The target is BLOC-1-related complex subunit 7 from Coemansia.

Target sequence: MNGIKTTAVEEAQTDIREHTQAIVGELGLLTQEMSGGSEVREMLSKVSRQTAISLDMCIKDTQQSLVNAQSTAARLAAKVEDANERWRSLDKTVDIIKVSSASM

Starting binder: SEIKKNIEELEKVLEARALVIAEKEELAREVEEAAEEVGGDKAERLRKILKKLNKVIKKMKEARELPEEILEEKKEEEEIEKILDL

Predicted complex (target, then binder):
Amino acid sequence: MNGIKTTAVEEAQTDIREHTQAIVGELGLLTQEMSGGSEVREMLSKVSRQTAISLDMCIKDTQQSLVNAQSTAARLAAKVEDANERWRSLDKTVDIIKVSSASM
Amino acid sequence: SEIKKNIEELEKVLEARALVIAEKEELAREVEEAAEEVGGDKAERLRKILKKLNKVIKKMKEARELPEEILEEKKEEEEIEKILDL
């Protein structure tokens, strides 16, 4: 299960990276074609920079978040299984106490 | 508890992702406004960029859904651990 979800996340991250790079590239070309001092040109230059700045952070944060969550899920599943074993052992101990008490 | 610290780390990551998504949504609005203002060939190119940007935003939201589901599972598992006194 974790392998399948990790692969899907990696594919989504690749898509995000490729689309973001295309957006920044097209914005760059468009702003070069526009007259300097244009309010729209300055706004598009801002959009291009802000899009480019968050690219690595978006990719790293998504990948790291899923790795952390999957690791945490695996560790908790182990703790839950251990707790279930402890509860089953406790049930056996309670049964022993009940049998001992009844045999007065 | 180690589980509580892991929950806090995941929440922090999800909050950072929400900020990035909100920033991209604001950028999408700015591109849309620019397309309305310039018209012509440049507007058509900006609408293509907007379509790609909206696709990126959609994929970011989809990539965020799995960690959100895991976070909810962790909160439930934290409650179970608390009940079981682990």
């Amino acid at each position: 299960m974790n392998g399948i979800k990790t692969t899907a996340v990696e594919e989504a991250q690749t898509d995000i990276r490729e689309h973001t790079q295309a957006i920044v590239g097209e914005l760059g070309l468009l702003t070069q074609e526009m007259s300097g001092g244009s309010e729209v040109r300055e706004m598009l230059s801002k959009v291009s920079r802000q899009t480019a700045i968050s690219l690595d952070m978006c990719i790293k944060d998504t990948q790291q978040s899923l790795v952390n969550a999957q690791s945490t899920a695996a560790r908790l599943a182990a703790k839950v299984e251990d707790a279930n074993e402890r509860w089953r052992s406790l049930d056996k101990t309670v049964d022993i106490i009940k049998v001992s008490s009844a045999s007065m | 508890s180690e589980i509580k610290k892991n929950i806090e780390e995941l929440e922090k990551v999800l909050e950072a992702r929400a900020l990035v998504i909100a920033e991209k949504e604001e950028l999408a609005r700015e591109v849309e406004e620019a397309a309305e203002e310039v018209g012509g060939d440049k507007a058509e190119r900006l609408r293509k960029i907007l379509k790609k940007l909206n696709k990126v935003i959609k994929k970011m939201k989809e990539a965020r859904e799995l960690p959100e589901e895991i976070l909810e599972e962790k909160k439930e598992e934290e409650e179970i651990e608390k009940i079981l006194d682990l």

Every structure and binding effect described here is a computational prediction rather than a measurement.

## Candidate 1: A16S and L27Y

In the binder's first helix, A16 makes no steady contact, while L27 rests against the target's V47 and Q50. What happens to binding with A16S and L27Y?

Prediction: It likely goes up, and this candidate becomes the parent.

Y27 keeps the same partners, S16 grazes the target's C58, and binder A34 now meets target L44. The ring may cover its patch more fully, but neither change is tested alone.

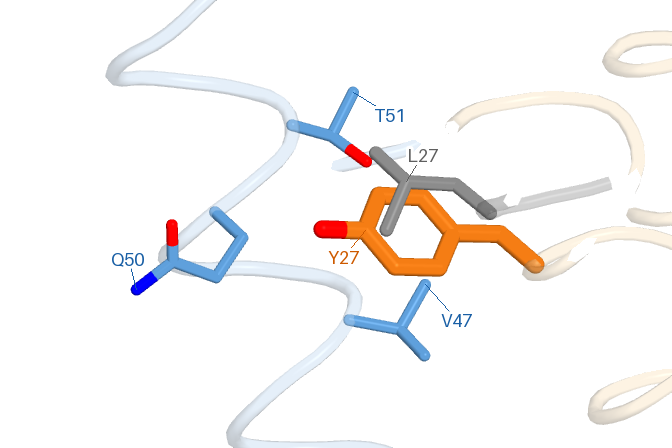
L27Y beside target V47, Q50 and T51, with the old side chain gray, the new one orange and target residues blue. Here and below, any dashes link polar atoms that lie close in one sampled model; the text follows the consensus of the predictions, so the two can differ.

## Candidate 2: E9Q and L66I

Binder E9 hydrogen-bonds to target N68, and L66, in the second helix, lies against target K5 and V9. True or false: E9Q with L66I weakens binding.

Prediction: False, it becomes much stronger. This is the new parent.

Q9 keeps the hydrogen bond and adds packing on target S65, while I66 keeps leucine's partners. Binder R17 also gains a hydrogen bond to target Q13. A neutral amide and a branched side chain may seat the helices better, though the credit can't be divided.

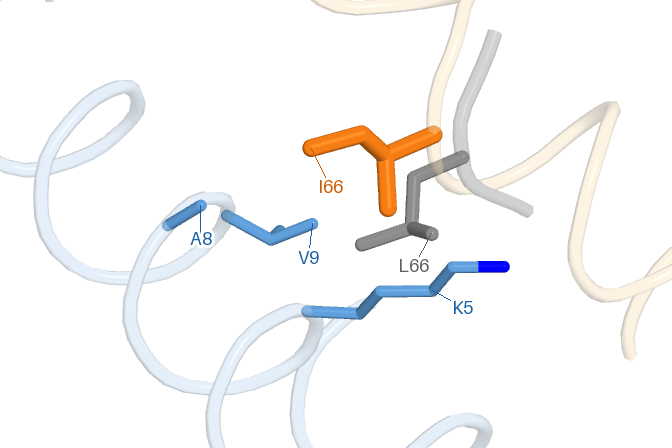
L66I with target K5, A8 and V9.

## Candidate 3: V38Y and K52R

Binder V38 only brushes target M34 and V40. K52 packs on target I23 and forms a salt bridge with E26. Would you keep or drop V38Y with K52R?

Prediction: Drop it; binding suffers badly.

Y38 settles against both of valine's neighbors, but R52 abandons E26 for the target's H19 and A22. Arginine keeps the charge without keeping the salt bridge, which may explain part of the drop.

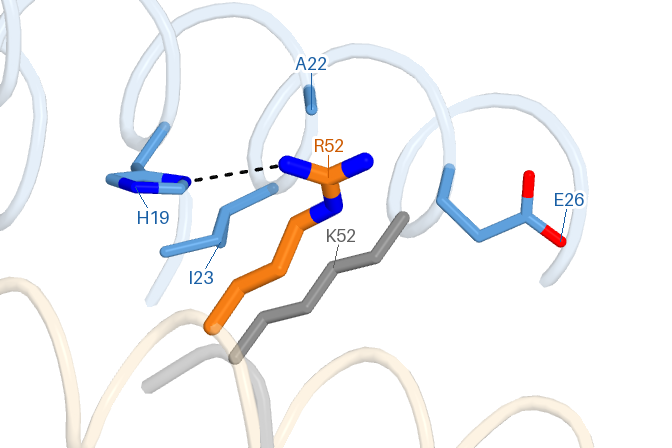
K52R with target H19, A22, I23 and E26.

## Candidate 4: Y27L and I49V

Binder Y27 sits on target V47 and Q50, and I49 on target E26 and L27. Do Y27L and I49V make a stronger or a weaker candidate?

Prediction: Far weaker, it seems.

Both smaller residues keep their partners, yet binder K52 loses its salt bridge. Valine, one carbon shorter than isoleucine, may fill the space by target L27 less well.

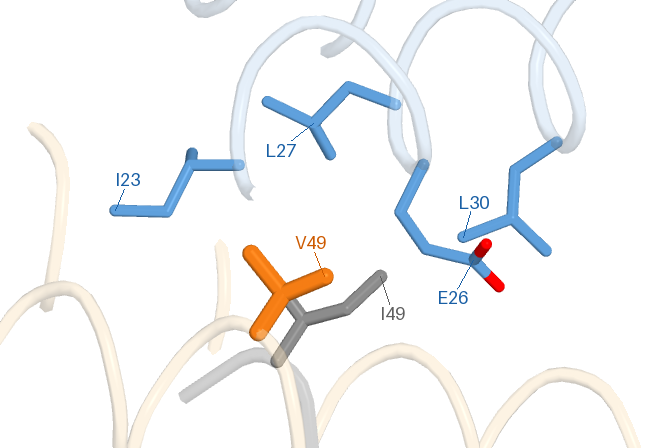
I49V with target I23, E26, L27 and L30.

## Candidate 5: I66W and K74L

Binder I66 touches target K5 and V9. K74 hydrogen-bonds to target T72 and the backbone of A69. Do I66W and K74L raise binding?

Prediction: They don't; they lower it sharply.

W66 spreads onto target T6, L66 and Q70, while L74 merely rests on A73. Leucine's side chain cannot form hydrogen bonds, and the bulky tryptophan may shift the helices, since binder Q9 and R17 lose bonds too.

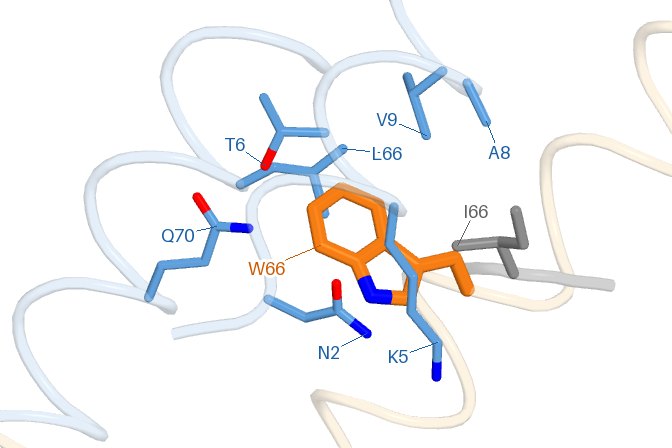
I66W with target N2, K5, T6, A8, V9, L66 and Q70.

## Candidate 6: E2I and I80F

Binder E2 packs on target T72 and pairs with R75. Near the binder's other end, I80 has no lasting contact. What happens to binding with E2I and I80F?

Prediction: It likely falls a long way.

I2 still touches both partners and F80 reaches target V80. The added hydrophobic contact apparently fails to repay the lost salt bridge.

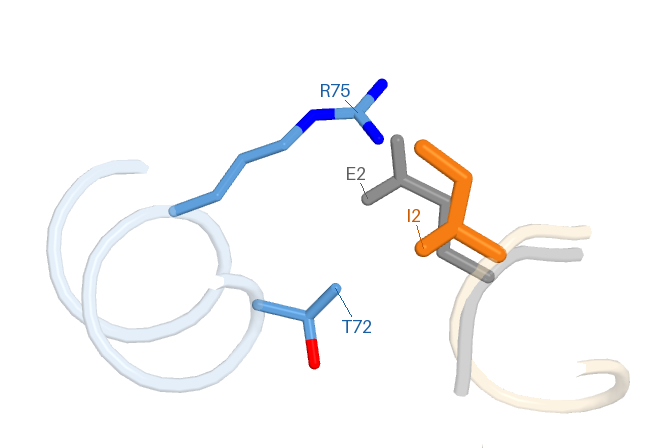
E2I with target T72 and R75.

## Candidate 7: E23S and A34V

Binder E23 hydrogen-bonds to target S54, and A34 skims target V40, M43 and L44. True or false: E23S with A34V weakens binding.

Prediction: True, it becomes much weaker.

S23 loses steady contact, probably because serine is too short. V34 presses on target M43 and may act as a wedge, as nearby binder E37 loses target V40.

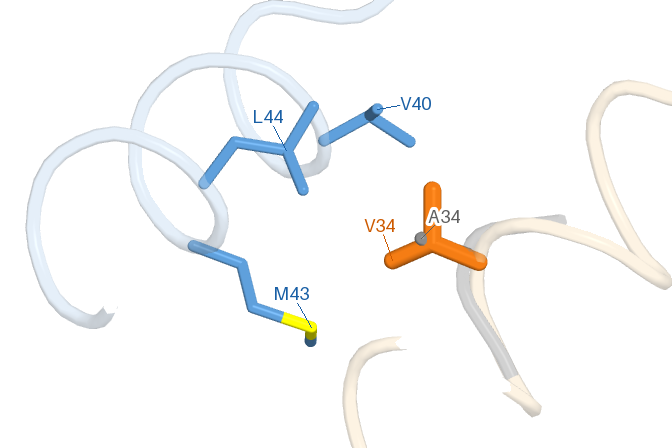
A34V with target V40, M43 and L44.

## Candidate 8: K24A and K42Y

Binder K24 hydrogen-bonds to target S54 and the T51 backbone. K42 lies across target L30, E33 and M34. Would you keep or drop K24A with K42Y?

Prediction: Drop it; binding is much worse.

Y42 keeps those neighbors and bonds to the E33 backbone, but A24 hardly reaches T51. Losing one lysine's hydrogen bonds, or the other's charge beside acidic E33, could outweigh that gain.

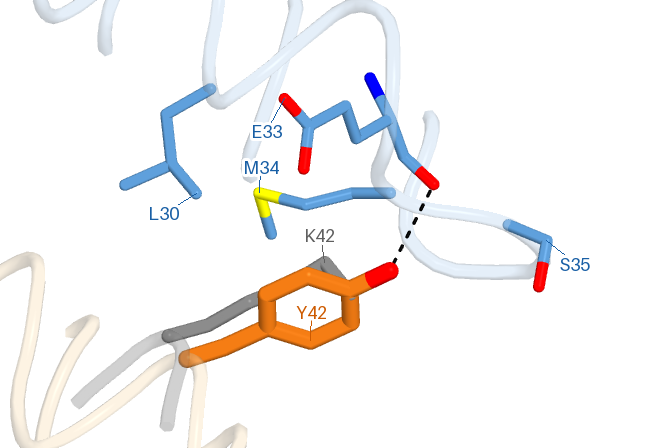
K42Y with target L30, E33, M34 and S35.

## Candidate 9: V38A and K74L

Binder V38 lightly touches target M34 and V40, while K74 bonds to target A69 and T72. Do V38A and K74L make a stronger or a weaker candidate?

Prediction: Much weaker, it seems.

The model cannot place this binder reliably, so there are no contacts to interpret. Sharing K74L with candidate 5 makes that change a suspect, without isolating it.

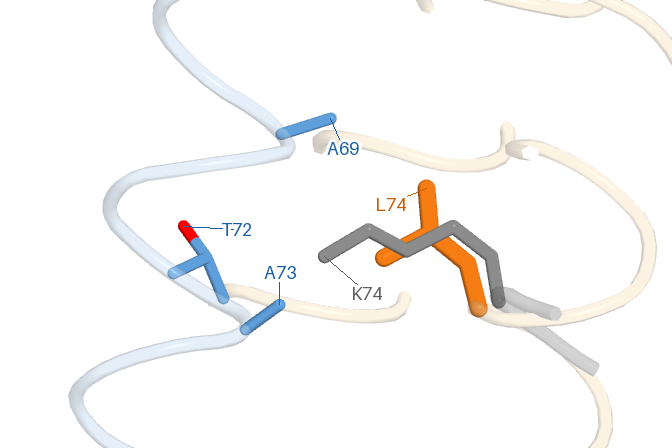
K74L with target A69, T72 and A73.

## Candidate 10: A63D and K74R

Binder A63 just reaches target A12 and I16, and K74 again starts with its bonds to target A69 and T72. Do A63D and K74R raise binding?

Prediction: They don't; it drops steeply.

R74 touches A69 without either hydrogen bond, suggesting that positive charge alone is not enough. D63 also puts a charge near the target's nonpolar V9 and A12, which is probably costly.

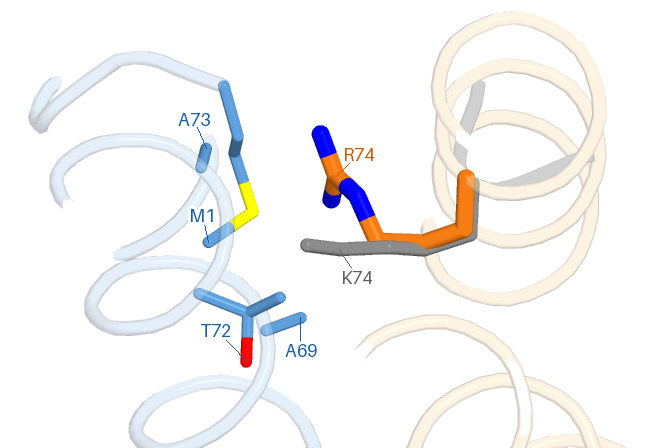
K74R with target M1, A69, T72 and A73.

## Candidate 11: E2D and V13E

Binder E2 forms a salt bridge with target R75, and V13 nestles against target D61 and T62. What happens to binding with E2D and V13E?

Prediction: It likely goes far down.

D2 has no steady partner, as if aspartate is too short. E13 trades valine's packing for a hydrogen bond to target S65, perhaps repelled by D61.

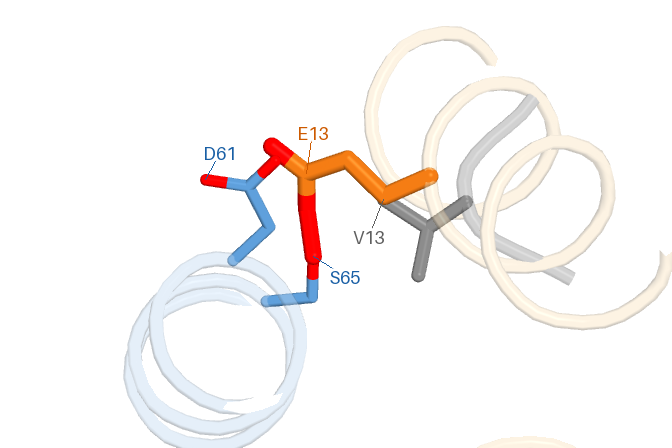
V13E with target D61 and S65, the old binder laid onto the new pose.

## Candidate 12: V13S and E73Q

Binder V13 packs on target D61 and T62, and E73 pairs with target K5. True or false: V13S with E73Q weakens binding.

Prediction: True, and by a wide margin.

S13 hydrogen-bonds to both neighbors, while Q73 only grazes target M1. The new bonds seem a poor exchange for snug packing and a salt bridge.

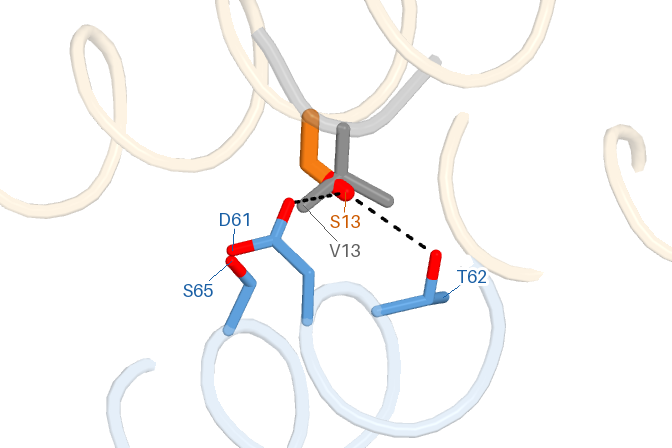
V13S with target D61, T62 and S65.

## Candidate 13: L46M and K59L

Binder L46 touches target L30 and L44. K59 lies along target I16 and H19 and pairs with D15. Would you keep or drop L46M with K59L?

Prediction: Drop it; binding suffers heavily.

M46 swaps target L44 for M34, and L59 loses H19 and the salt bridge. Lysine probably suits this spot by offering both a hydrocarbon stem and a charged tip.

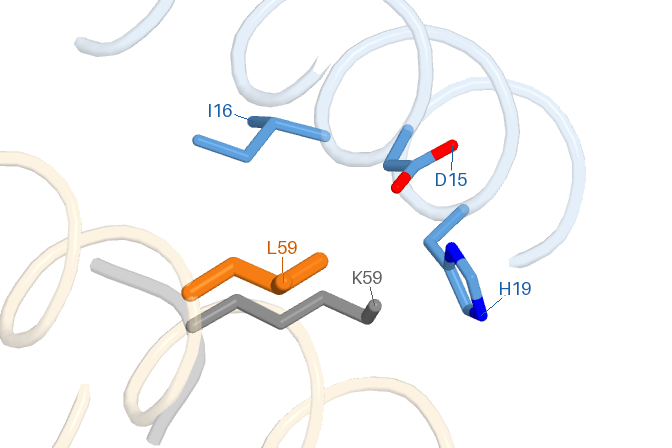
K59L with target D15, I16 and H19.

## Candidate 14: Q9E and K42L

Binder Q9 contacts target S65 and N68, while K42 spans target L30, E33 and M34. Do Q9E and K42L make a stronger or a weaker candidate?

Prediction: Considerably weaker, it seems.

No trustworthy pose emerges to explain why. Both changes make the binder more negative, which may matter beside the target's acidic residues.

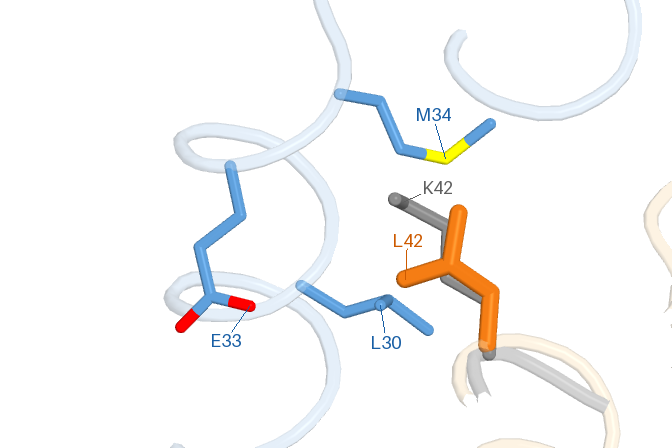
K42L with target L30, E33 and M34.

## Candidate 15: L10M and V13L

Binder L10 rests on target S65, and V13 on target D61 and T62. Do L10M and V13L raise binding?

Prediction: They don't; they lower it greatly.

M10 scarcely touches S65, and although L13 keeps its partners, binder R17 and V20 lose contacts farther along the helix. Valine's compact shape may fit best, though every replacement comes with a second change.

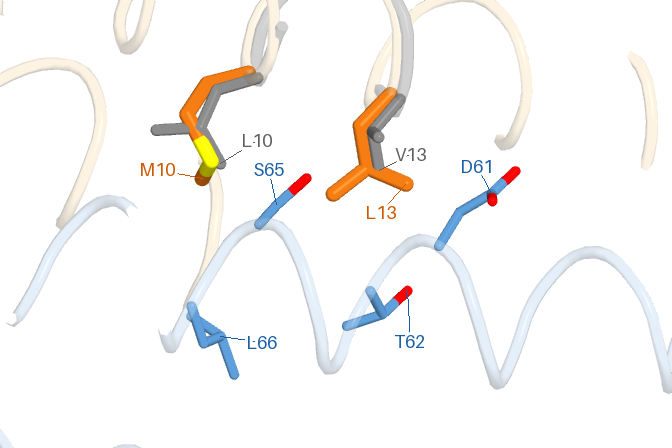
V13L and L10M with target D61, T62, S65 and L66.

## Candidate 16: Y27L and V38Y

Binder Y27 lies on target V47 and Q50, and V38 brushes target M34 and V40. What happens to binding with Y27L and V38Y?

Prediction: It likely goes up, and this candidate replaces the parent.

L27 now packs on the target's L27, V47 and S48. Y38 rests on target M34 and hydrogen-bonds to the backbone of G36 in a loop, while binder K24 exchanges target S54 for T20. Both changes appear in earlier losing pairs, so either their partners did the damage there or these two work together, perhaps by letting the first helix resettle.

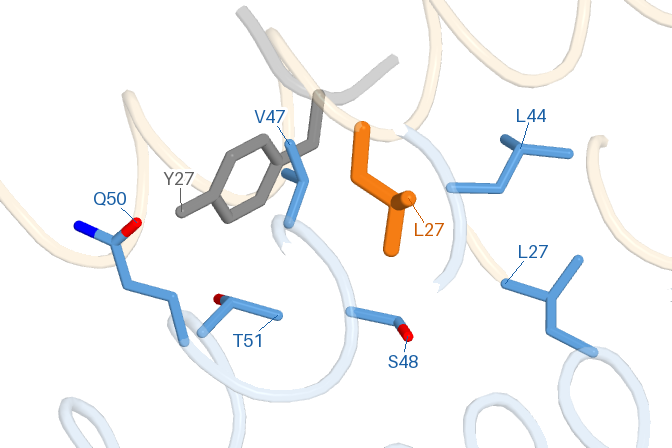
Y27L with target L27, L44, V47, S48, Q50 and T51.

## What the target wants

Candidate 16 is the best overall, carrying E9Q, A16S, V38Y and L66I. It is predicted to bind far better than the start, with a confidently modelled interface.

Final binder: SEIKKNIEQLEKVLESRALVIAEKEELAREVEEAAEEYGGDKAERLRKILKKLNKVIKKMKEAREIPEEILEEKKEEEEIEKILDL

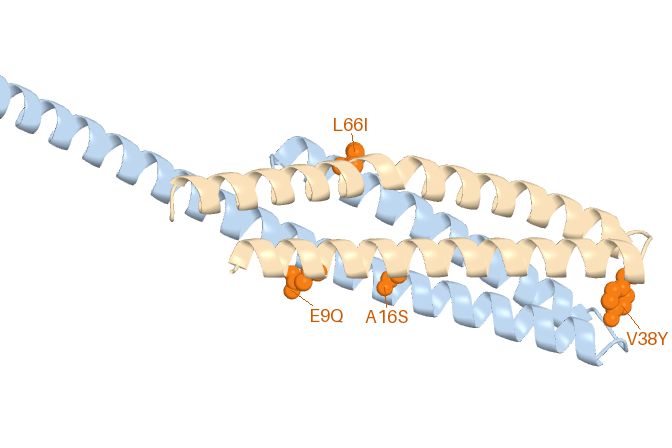
The final complex, target pale blue and binder pale orange, with side chains that differ from the start as orange spheres.

Because changes come in pairs, preferences at single positions are inferences. The predictions favor well-fitted aliphatic side chains at binder V13, L46, I49 and I66. They also favor leucine at 27 when tyrosine at 38 reaches the target's M34 and G36.

Around that packing, they favor keeping the salt bridges from binder E2, K52, K59 and E73 to target R75, E26, D15 and K5, respectively. Binder Q9, E23, K24 and K74 supply hydrogen bonds that appear to need long polar side chains, and K42 lies beside target E33.

The predictions argue against shortening these polar residues, making them hydrophobic, assuming arginine can stand in for lysine, or adding acids at binder positions 13 and 63. Extra bulk and new contacts seem to help only when the existing fit survives.